# Mutating an antibody Fv against an antitoxin toxin-binding domain

The target, from an Xre/MbcA/ParS toxin-binding domain-containing antitoxin protein of Alcanivorax sp. 1008: MYPETSLNEGLMAGANKPQPTKRIATALAADVLGSPENAKAWLNTPNAALGSKKPADLLSTQAGTNQVCSVLYAIQYGGAV

The starting antibody Fv: VH: EVQLVESGGGLVQPGGSLRLSCAASGFTFSEVSMHWVRQAPGKGLEWVASIDPSSGSTSYADSVKGRFTISADTSKNTAYLQMNSLRAEDTAVYYCARDLDDDVFFGAFDYWGQGTLVTVSS VL: DIQMTQSPSSLSASVGDRVTITCRASQSVFFALAWYQQKPGKAPKLLIYSALILDSGVPSRFSGSRSGTDFTLTISSLQPEDFATYYCQQQLSDPFTFGQGTKVEIK

Backbone model:
Amino acid sequence: MYPETSLNEGLMAGANKPQPTKRIATALAADVLGSPENAKAWLNTPNAALGSKKPADLLSTQAGTNQVCSVLYAIQYGGAV
Amino acid sequence: EVQLVESGGGLVQPGGSLRLSCAASGFTFSEVSMHWVRQAPGKGLEWVASIDPSSGSTSYADSVKGRFTISADTSKNTAYLQMNSLRAEDTAVYYCARDLDDDVFFGAFDYWGQGTLVTVSS
Amino acid sequence: DIQMTQSPSSLSASVGDRVTITCRASQSVFFALAWYQQKPGKAPKLLIYSALILDSGVPSRFSGSRSGTDFTLTISSLQPEDFATYYCQQQLSDPFTFGQGTKVEIK
Repeated sequence: MYPETSLNEGLMAGANKPQPTKRIATALAADVLGSPENAKAWLNTPNAALGSKKPADLLSTQAGTNQVCSVLYAIQYGGAV
Repeated sequence: EVQLVESGGGLVQPGGSLRLSCAASGFTFSEVSMHWVRQAPGKGLEWVASIDPSSGSTSYADSVKGRFTISADTSKNTAYLQMNSLRAEDTAVYYCARDLDDDVFFGAFDYWGQGTLVTVSS
Repeated sequence: DIQMTQSPSSLSASVGDRVTITCRASQSVFFALAWYQQKPGKAPKLLIYSALILDSGVPSRFSGSRSGTDFTLTISSLQPEDFATYYCQQQLSDPFTFGQGTKVEIK
């Protein structure tokens, strides 16, 4: 399913939609990855899709938060593989 | 040791104003969000307002929008709640609380002050 | 706004009983849910955040769970000091709404 569901409206990094907060990004991580513990591990692990930065370190800016959410969406819909 | 101490509560007439203070210590104040939560006598908890001191971003419950203003002074490690146009239904104990200081999870109020009573009565 | 509905509003139980309190969100909040304990005349105390994680120093008899929009707080063996009112709160987005509370009385 595409990342345009109503439940993820704030998590869609589109120019004309409310942008996700850090709080929403961390909540999305827990849901996508199946548990808060999985999210914590993932957020603290350098990620090649994010230029080998920890996702948690990108949450200090809106642009970084948008990038983290985009990767989580890719995992959610592409991770079916 | 994390401490939050509220002050500024008291008796006020409807339409009046009060300013509550929340003096914080034991953590880096500029790095955590602060919240006000109130509890009317014999009632449950109601979130009132939040501020992120780093961005200055604020949010308010609909019941207080336009009447209450949350602010923070990072040089004094203090959050404030300016309450204007007070009504009887604003009568409550007002708590300040800080966000959980976890590496990646922000979104629970892990330390609370003792509360300060605001009574709005004719 | 996200409504949080707690049940029951009150309960009585004996020391040693297993107690379960339920909180339902009106829409998905993912795992963004906290549980608080409040004793009379005191500020609330955080028990559980992110639906599942015990705050530091909270006894292991407390646990949380999630099934969709339904959340539970369980006390595996009720102690005399657990006599209190318990609140859930969603943490996903403002307004950060609380449940109505559940008063636990020891018989």

The site is mostly helical. The target presents charges at Arg23, Asp31 and Lys40, nonpolar surface at Ile24, Ala27, Ala30 and Pro36, and a short loop at Gly34 and Ser35. Heavy-chain CDR-H3 reaches from target Lys22 and Arg23 across to Lys40 and Leu43, while the light-chain loops cover much of the nonpolar surface. Residues are numbered sequentially along each chain.

All structures and outcomes here are computed predictions, judged at the interface, and none is measured.

## Heavy-chain p.Gly107Leu and light-chain p.Ile53Ala + p.Phe96Asp

What happens when an acid replaces an aromatic ring in CDR-L3? The candidate ranks lower than the start. Light-chain Asp96 forms a salt bridge with target Arg23, where phenylalanine packed, but the pose shifts and heavy-chain Asp99 loses its own bridge to that arginine. Neither heavy-chain Leu107 nor light-chain Ala53 holds a steady contact. A new ion pair need not be a net gain.

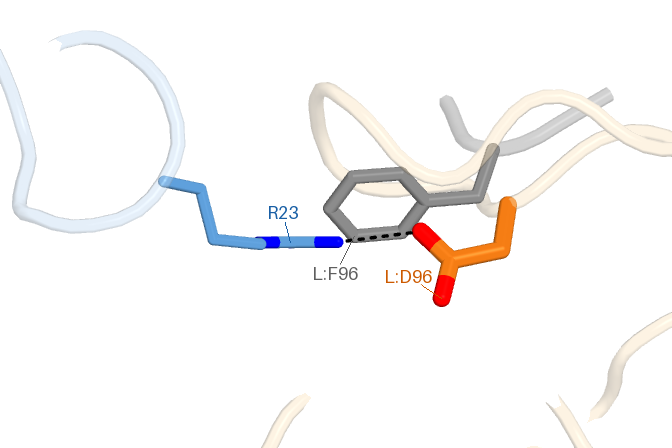
Light-chain p.Phe96Asp beside target Arg23, with the old side chain gray, the new one orange and target residues blue. Dashes in these pictures mark polar contacts in a single prediction; the text goes by what most predictions agree on, which may be fewer bonds.

## Light-chain p.Phe31Met + p.Ala32Val + p.Phe96Met

Can methionine stand in for phenylalanine? This combination is predicted to be deleterious. Light-chain Phe31 lies across target Ala30, Asp31 and Gly34 through Pro36, and Phe96 rests on target Arg23. Neither methionine keeps those contacts, while Val32 still only grazes target Ala27. A flexible chain seems a poor replacement for a flat ring here.

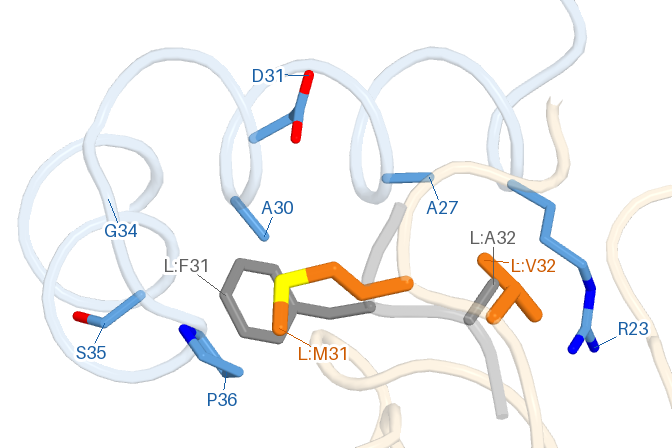
Light-chain p.Phe31Met + p.Ala32Val with target Arg23, Ala27, Ala30 and Pro36.

## Heavy-chain p.Phe105Met and light-chain p.Phe30Ile + p.Leu52Thr

How do three smaller side chains fare? They rank far lower. The original residues cover target Pro36 from both chains, along with Lys40, Leu11, Ala27 and Asp31. The candidate yields no reliable pose, so the loss cannot be traced to a particular contact.

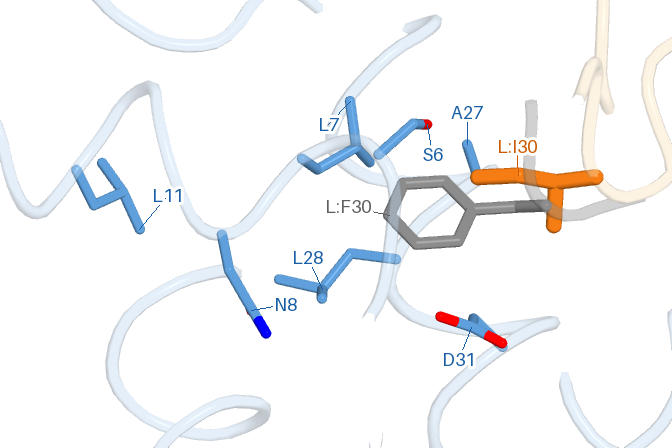
Light-chain p.Phe30Ile with target Leu11, Ala27 and Asp31.

## Heavy-chain p.His35Arg + p.Gly107Tyr and light-chain p.Ser50Arg

What do two arginines and a tyrosine bring? The set is predicted to destabilize the complex. Heavy-chain Tyr107 gains a hydrogen bond to target Thr26, and light-chain Arg50 keeps serine's contact with target Pro36. However, heavy-chain Arg35 puts positive charge near target Arg23, and heavy-chain Asp102 loses its salt bridge to target Lys40. Repulsion and that lost bridge may outweigh the gains.

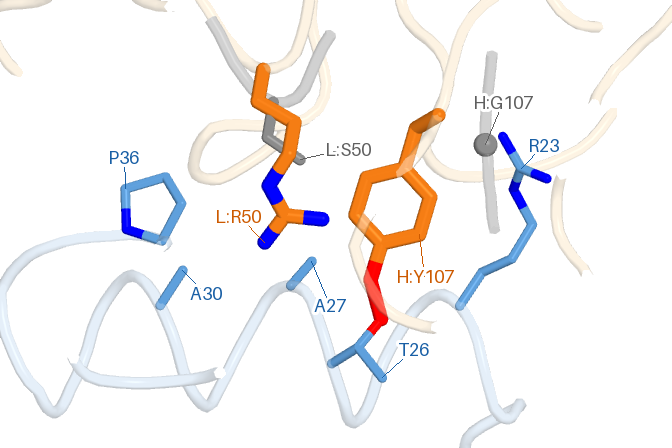
Light-chain p.Ser50Arg and heavy-chain p.Gly107Tyr with target Arg23, Thr26 and Pro36.

## Light-chain p.Phe31Tyr + p.Leu52Ile + p.Ser93Leu

Does an added hydroxyl, with two aliphatic substitutions, move the ranking? The result is predicted to be neutral, and the start remains the running best. Light-chain Tyr31 preserves the ring's packing and adds a hydrogen bond to the target Gly34 backbone. Ile52 stays on target Pro36, and Leu93 newly reaches target Ile24. The contacts do not explain why these additions bring no advantage.

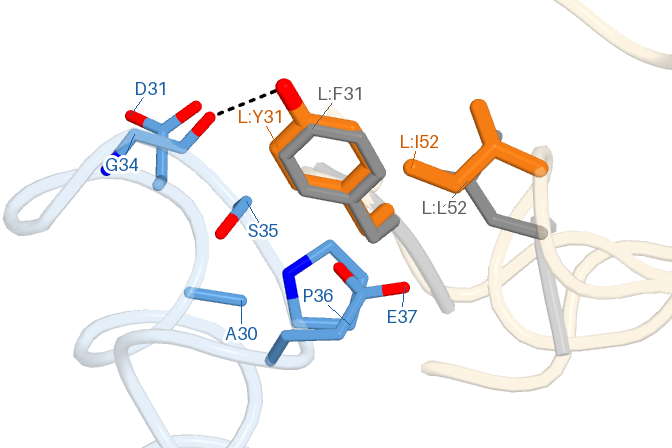
Light-chain p.Phe31Tyr + p.Leu52Ile with target Ala30, Gly34 and Pro36.

## Light-chain p.Phe31Asn + p.Gln91Glu + p.Leu92Tyr

What if all three positions become more polar? The candidate is far inferior by the score, with no dependable pose. The mutations replace the broad light-chain Phe31 ring, the Gln91 that hydrogen-bonds to target Arg23, and the Leu92 against target Ile24. Any of them could be responsible.

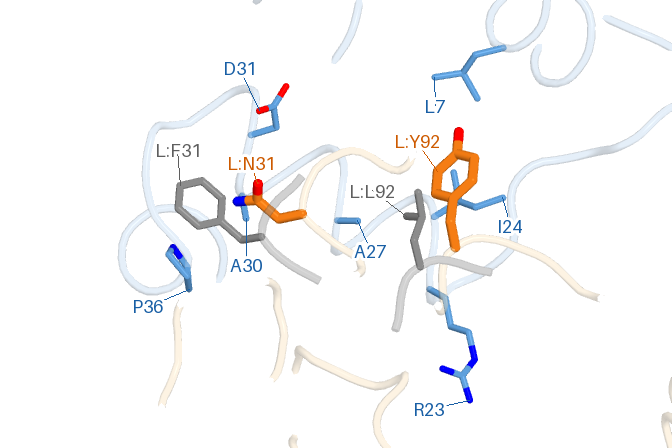
Light-chain p.Phe31Asn + p.Leu92Tyr with target Ile24, Ala30 and Pro36.

## Light-chain p.Phe30Tyr + p.Phe31Tyr + p.Leu92Gln

How do paired tyrosines and a glutamine compare? They are predicted to be strongly deleterious, and the binder cannot be placed with confidence. Light-chain Tyr31 has already appeared in a neutral candidate, so suspicion falls on Tyr30, on polar Gln92 replacing the leucine against target Ile24, or on the combination.

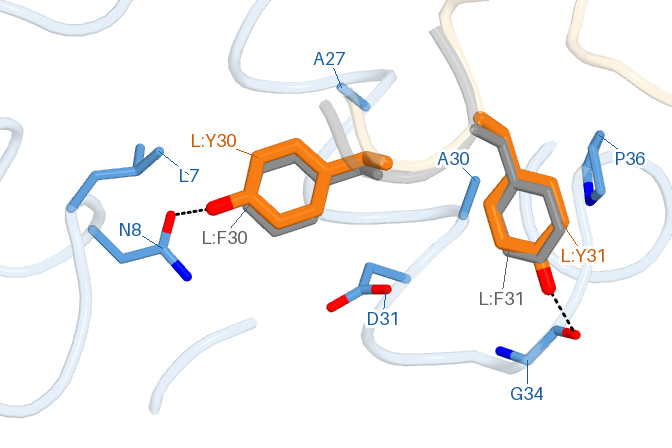
Light-chain p.Phe30Tyr + p.Phe31Tyr with target Ala27, Asp31 and Pro36.

## Light-chain p.Phe30Tyr + p.Leu92Ile + p.Phe96Ser

And Tyr30 with different partners? This candidate ranks about level with the running best, which stays. Light-chain Tyr30 keeps target Ala27 and Asp31 but not Leu11, and Ile92 still packs against target Ile24. Ser96 gives up target Arg23, so the ring at 96 appears dispensable in this setting. The comparison also hints that position 92 prefers an aliphatic side chain.

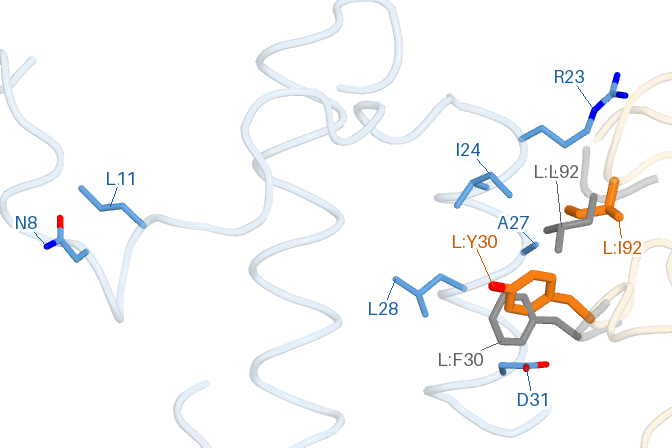
Light-chain p.Phe30Tyr + p.Leu92Ile with target Leu11, Ile24 and Ala27.

## Heavy-chain p.Asp102Gly and light-chain p.Phe31Leu + p.Phe96Leu

What follows from a glycine and two leucines? The predicted effect is a large destabilization. Heavy-chain Gly102 cannot form aspartate's salt bridge with target Lys40, and light-chain Leu31 retains only target Pro36 from the ring's broad footprint. Light-chain Leu96 still meets target Arg23, making the other two mutations the likelier causes.

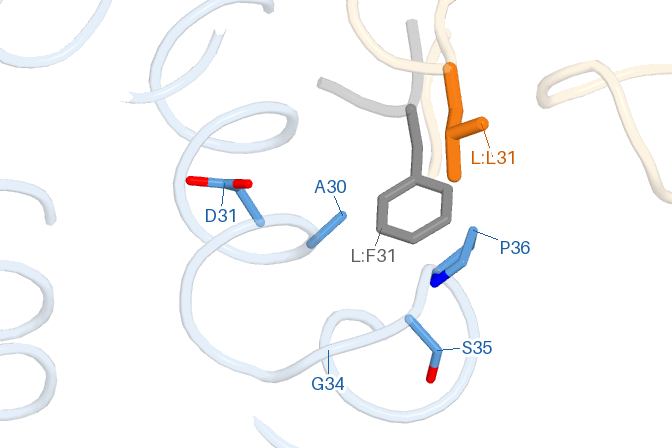
Light-chain p.Phe31Leu with target Ala30, Gly34 and Pro36.

## Heavy-chain p.Asp102Glu + p.Val104Ile and light-chain p.Leu92Tyr

What does a little extra length do? The candidate ranks far lower and has no trustworthy pose. Both heavy-chain mutations add one carbon to residues that meet target Lys40, where spacing may matter. Yet light-chain Tyr92 also appeared in an earlier candidate that could not be placed, so the cause stays open.

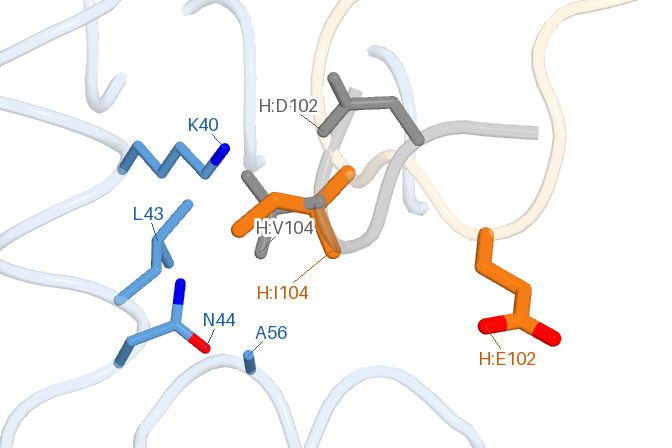
Heavy-chain p.Asp102Glu + p.Val104Ile with target Lys40, Leu43 and Asn44.

## Heavy-chain p.Ala108Pro and light-chain p.Phe30Leu + p.Leu92Phe

Can leucine and phenylalanine trade places alongside a new proline? The result is inferior by the score. Light-chain Leu30 loses target Leu11, Phe92 stays on target Ile24, and heavy-chain Pro108 drops a faint contact with target Arg23. Light-chain Phe31 also slips off target Gly34 and Ser35, suggesting that the changes disturb neighboring packing.

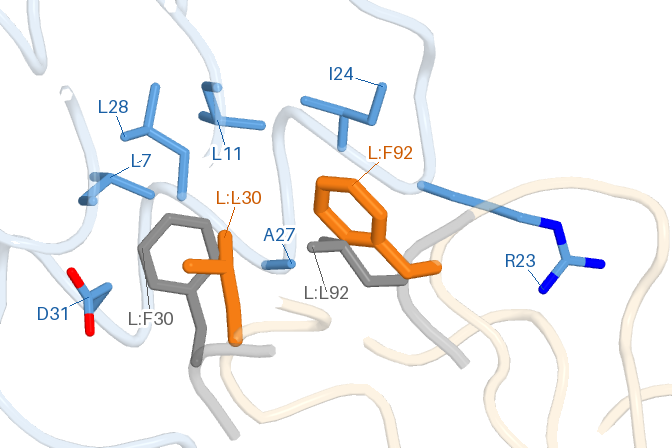
Light-chain p.Phe30Leu + p.Leu92Phe with target Leu11, Ile24 and Ala27.

## Heavy-chain p.Phe105Leu and light-chain p.Phe30Ala + p.Ser93Leu

What happens when two rings give way to leucine and alanine? The set is predicted to be beneficial and becomes the running best. Heavy-chain Leu105 keeps target Pro36 and Lys40. Light-chain Ala30 holds target Ala27 while releasing Leu11 and Asp31, and Leu93 merely brushes target Ile24. Less bulk may let the loops settle, though the contacts themselves show no clear reason for the gain.

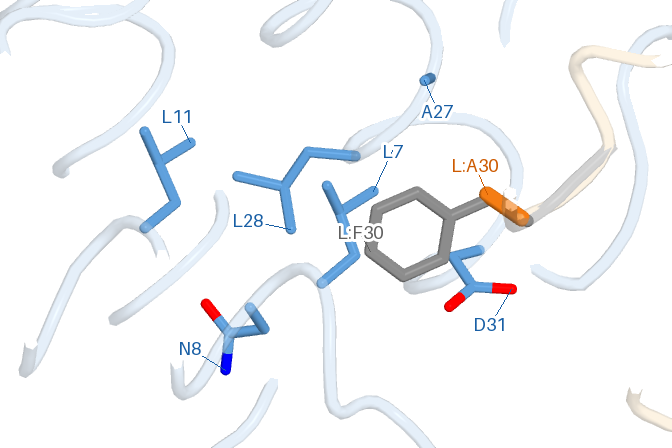
Light-chain p.Phe30Ala with target Leu11, Ala27 and Asp31.

## Heavy-chain p.Phe106Pro and light-chain p.Phe31Tyr + p.Ala32Asn

How does Tyr31 fare on this background, with proline and asparagine? The candidate ranks higher, and all three mutations carry forward. Light-chain Tyr31 again hydrogen-bonds to the target Gly34 backbone, and Asn32 comes into light contact with target Arg23 and Ala27. Heavy-chain Pro106 gives up packing on target Lys22 and only grazes Arg23, but may stiffen CDR-H3. Their separate contributions are unknown.

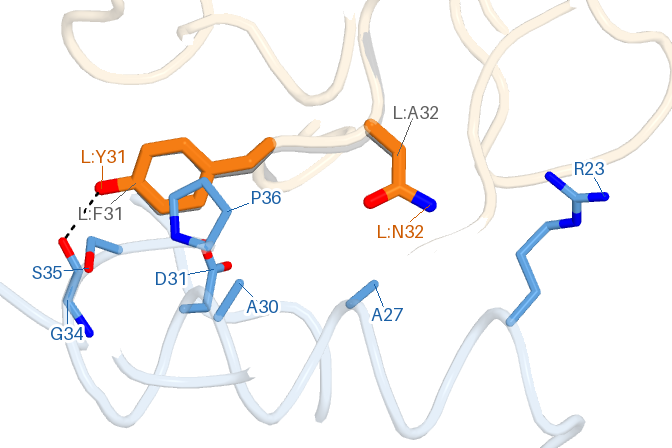
Light-chain p.Phe31Tyr + p.Ala32Asn with target Arg23, Ala27 and Gly34.

## Heavy-chain p.Leu105Asn and light-chain p.Ala30Leu + p.Asn32Asp

What comes of an amide, a leucine and an acid? They are predicted to destabilize the complex markedly. Heavy-chain Asn105 loses target Pro36 and Lys40, plausibly because an amide suits proline's ring and lysine's hydrocarbon stem poorly. Light-chain Leu30 adds contact with target Asp31, while Asp32 only skims target Arg23 without forming a salt bridge.

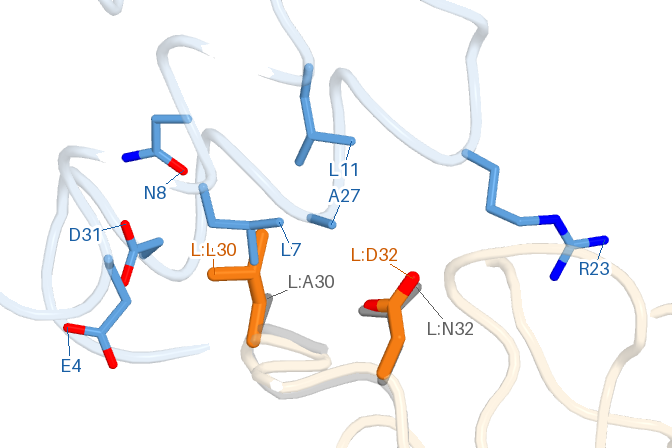
Light-chain p.Ala30Leu + p.Asn32Asp with target Leu7, Arg23, Ala27 and Asp31.

## Light-chain p.Asn32Tyr + p.Leu52Ile + p.Gln91Tyr

What do two more tyrosines and an isoleucine do? This candidate is superior by the score and takes over as the running best. Where asparagine hardly reached the target, light-chain Tyr32 packs against target Arg23, Thr26 and Ala27, hydrogen-bonding to Thr26 and the Ala27 backbone. Tyr91 keeps the backbone hydrogen bond to target Arg23, and Ile52 keeps target Pro36. Heavy-chain Asp103 also gains a hydrogen bond to target Asn44, and heavy-chain Val104 reaches target Ala56. Tyr32 looks the likeliest contributor, although it is never tested alone.

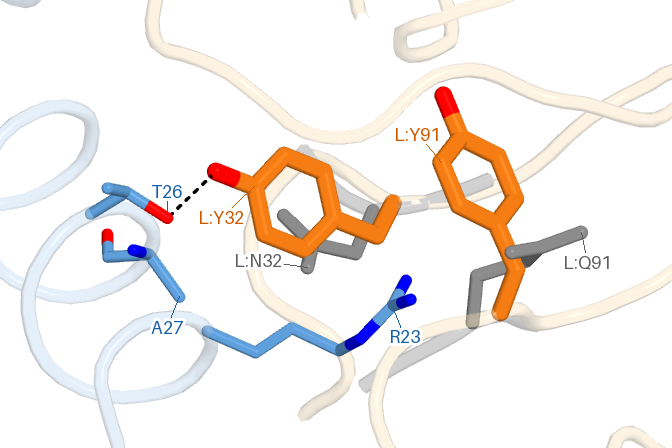
Light-chain p.Asn32Tyr + p.Gln91Tyr with target Arg23, Thr26 and Ala27.

## Heavy-chain p.Val104Ile and light-chain p.Ser28Tyr + p.Ala30Glu

How does the interface respond to three larger residues? The candidate ranks far lower, without a credible pose. Heavy-chain Val104 sits against target Lys40, Leu43 and Ala56, light-chain Ser28 against target Leu7, and light-chain Ala30 against target Ala27. Crowding is possible, as is repulsion between the new glutamate and target Asp31.

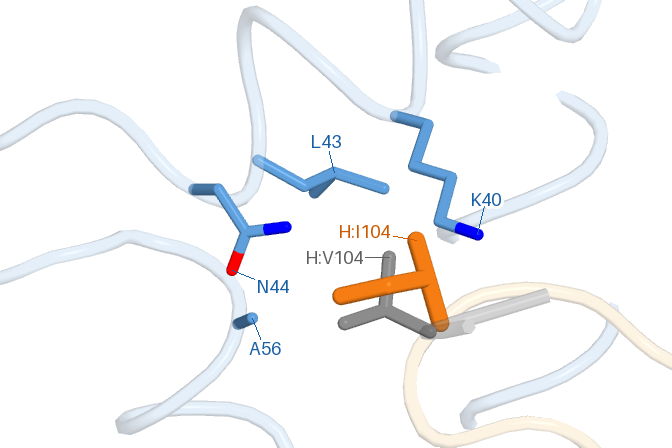
Heavy-chain p.Val104Ile with target Lys40, Leu43 and Ala56.

## Heavy-chain p.Leu105Trp and light-chain p.Ser50Ala + p.Leu92Tyr

What about tryptophan and tyrosine in place of two leucines, together with an alanine? The set is predicted to be strongly deleterious. Heavy-chain Trp105 gains target Ala30 and a hydrogen bond to the Pro36 backbone but leaves Lys40. Neighboring heavy-chain Asp102 and Asp103 lose their packing on that lysine, although Asp103 gains a salt bridge to it. Light-chain Ala50 keeps target Pro36, while Tyr92 loosens the contact with target Ile24. The new polar contacts apparently cannot repay the lost packing.

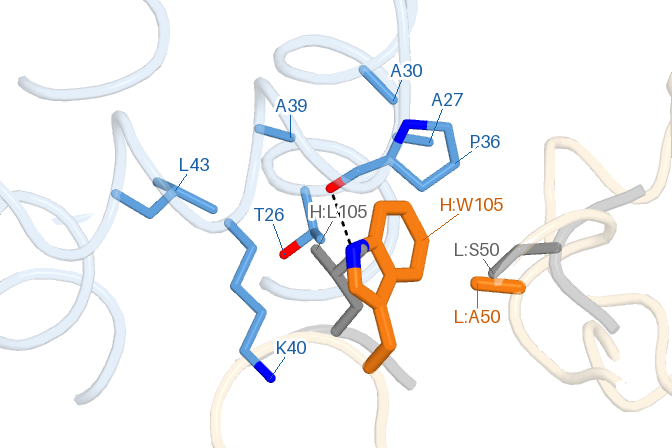
Heavy-chain p.Leu105Trp and light-chain p.Ser50Ala with target Thr26, Ala30, Pro36 and Lys40.

## The resulting design

The best design overall carries heavy-chain p.Phe105Leu + p.Phe106Pro and light-chain p.Phe30Ala + p.Phe31Tyr + p.Ala32Tyr + p.Leu52Ile + p.Gln91Tyr + p.Ser93Leu. It ranks far higher than the start, and its interface is predicted with confidence.

Its sequence: VH: EVQLVESGGGLVQPGGSLRLSCAASGFTFSEVSMHWVRQAPGKGLEWVASIDPSSGSTSYADSVKGRFTISADTSKNTAYLQMNSLRAEDTAVYYCARDLDDDVLPGAFDYWGQGTLVTVSS VL: DIQMTQSPSSLSASVGDRVTITCRASQSVAYYLAWYQQKPGKAPKLLIYSAIILDSGVPSRFSGSRSGTDFTLTISSLQPEDFATYYCQQYLLDPFTFGQGTKVEIK

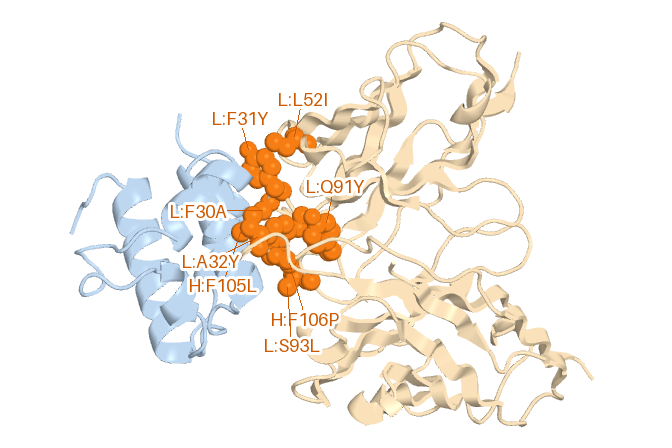
The whole final complex, with the target pale blue, the binder pale orange and side chains that differ from the start as orange spheres.

## What this target wants from a binder

Because mutations always come in groups, each preference is an inference. The predictions favor tyrosines at light-chain 31 and 32, which combine broad packing with hydrogen bonds to target Gly34, Thr26 and Ala27. Beside them, they favor a small alanine at light-chain 30 and an aliphatic residue at light-chain 92 against target Ile24. Light-chain Ser50 and Ile52 cover target Pro36, light-chain Arg66 pairs with target Asp31, and light-chain Tyr91 holds target Arg23 through a backbone hydrogen bond.

Around target Lys40, the favored arrangement is heavy-chain Asp102 for the salt bridge, Asp103 reaching target Asn44, and medium-sized nonpolar Val104 and Leu105 for packing, followed by Pro106 against target Arg23.

The predictions argue against positive charge near target Arg23, loss of the ring at light-chain 31, tyrosine or glutamine at light-chain 92, replacing heavy-chain Asp102 or Val104, and a polar or very bulky residue at heavy-chain 105.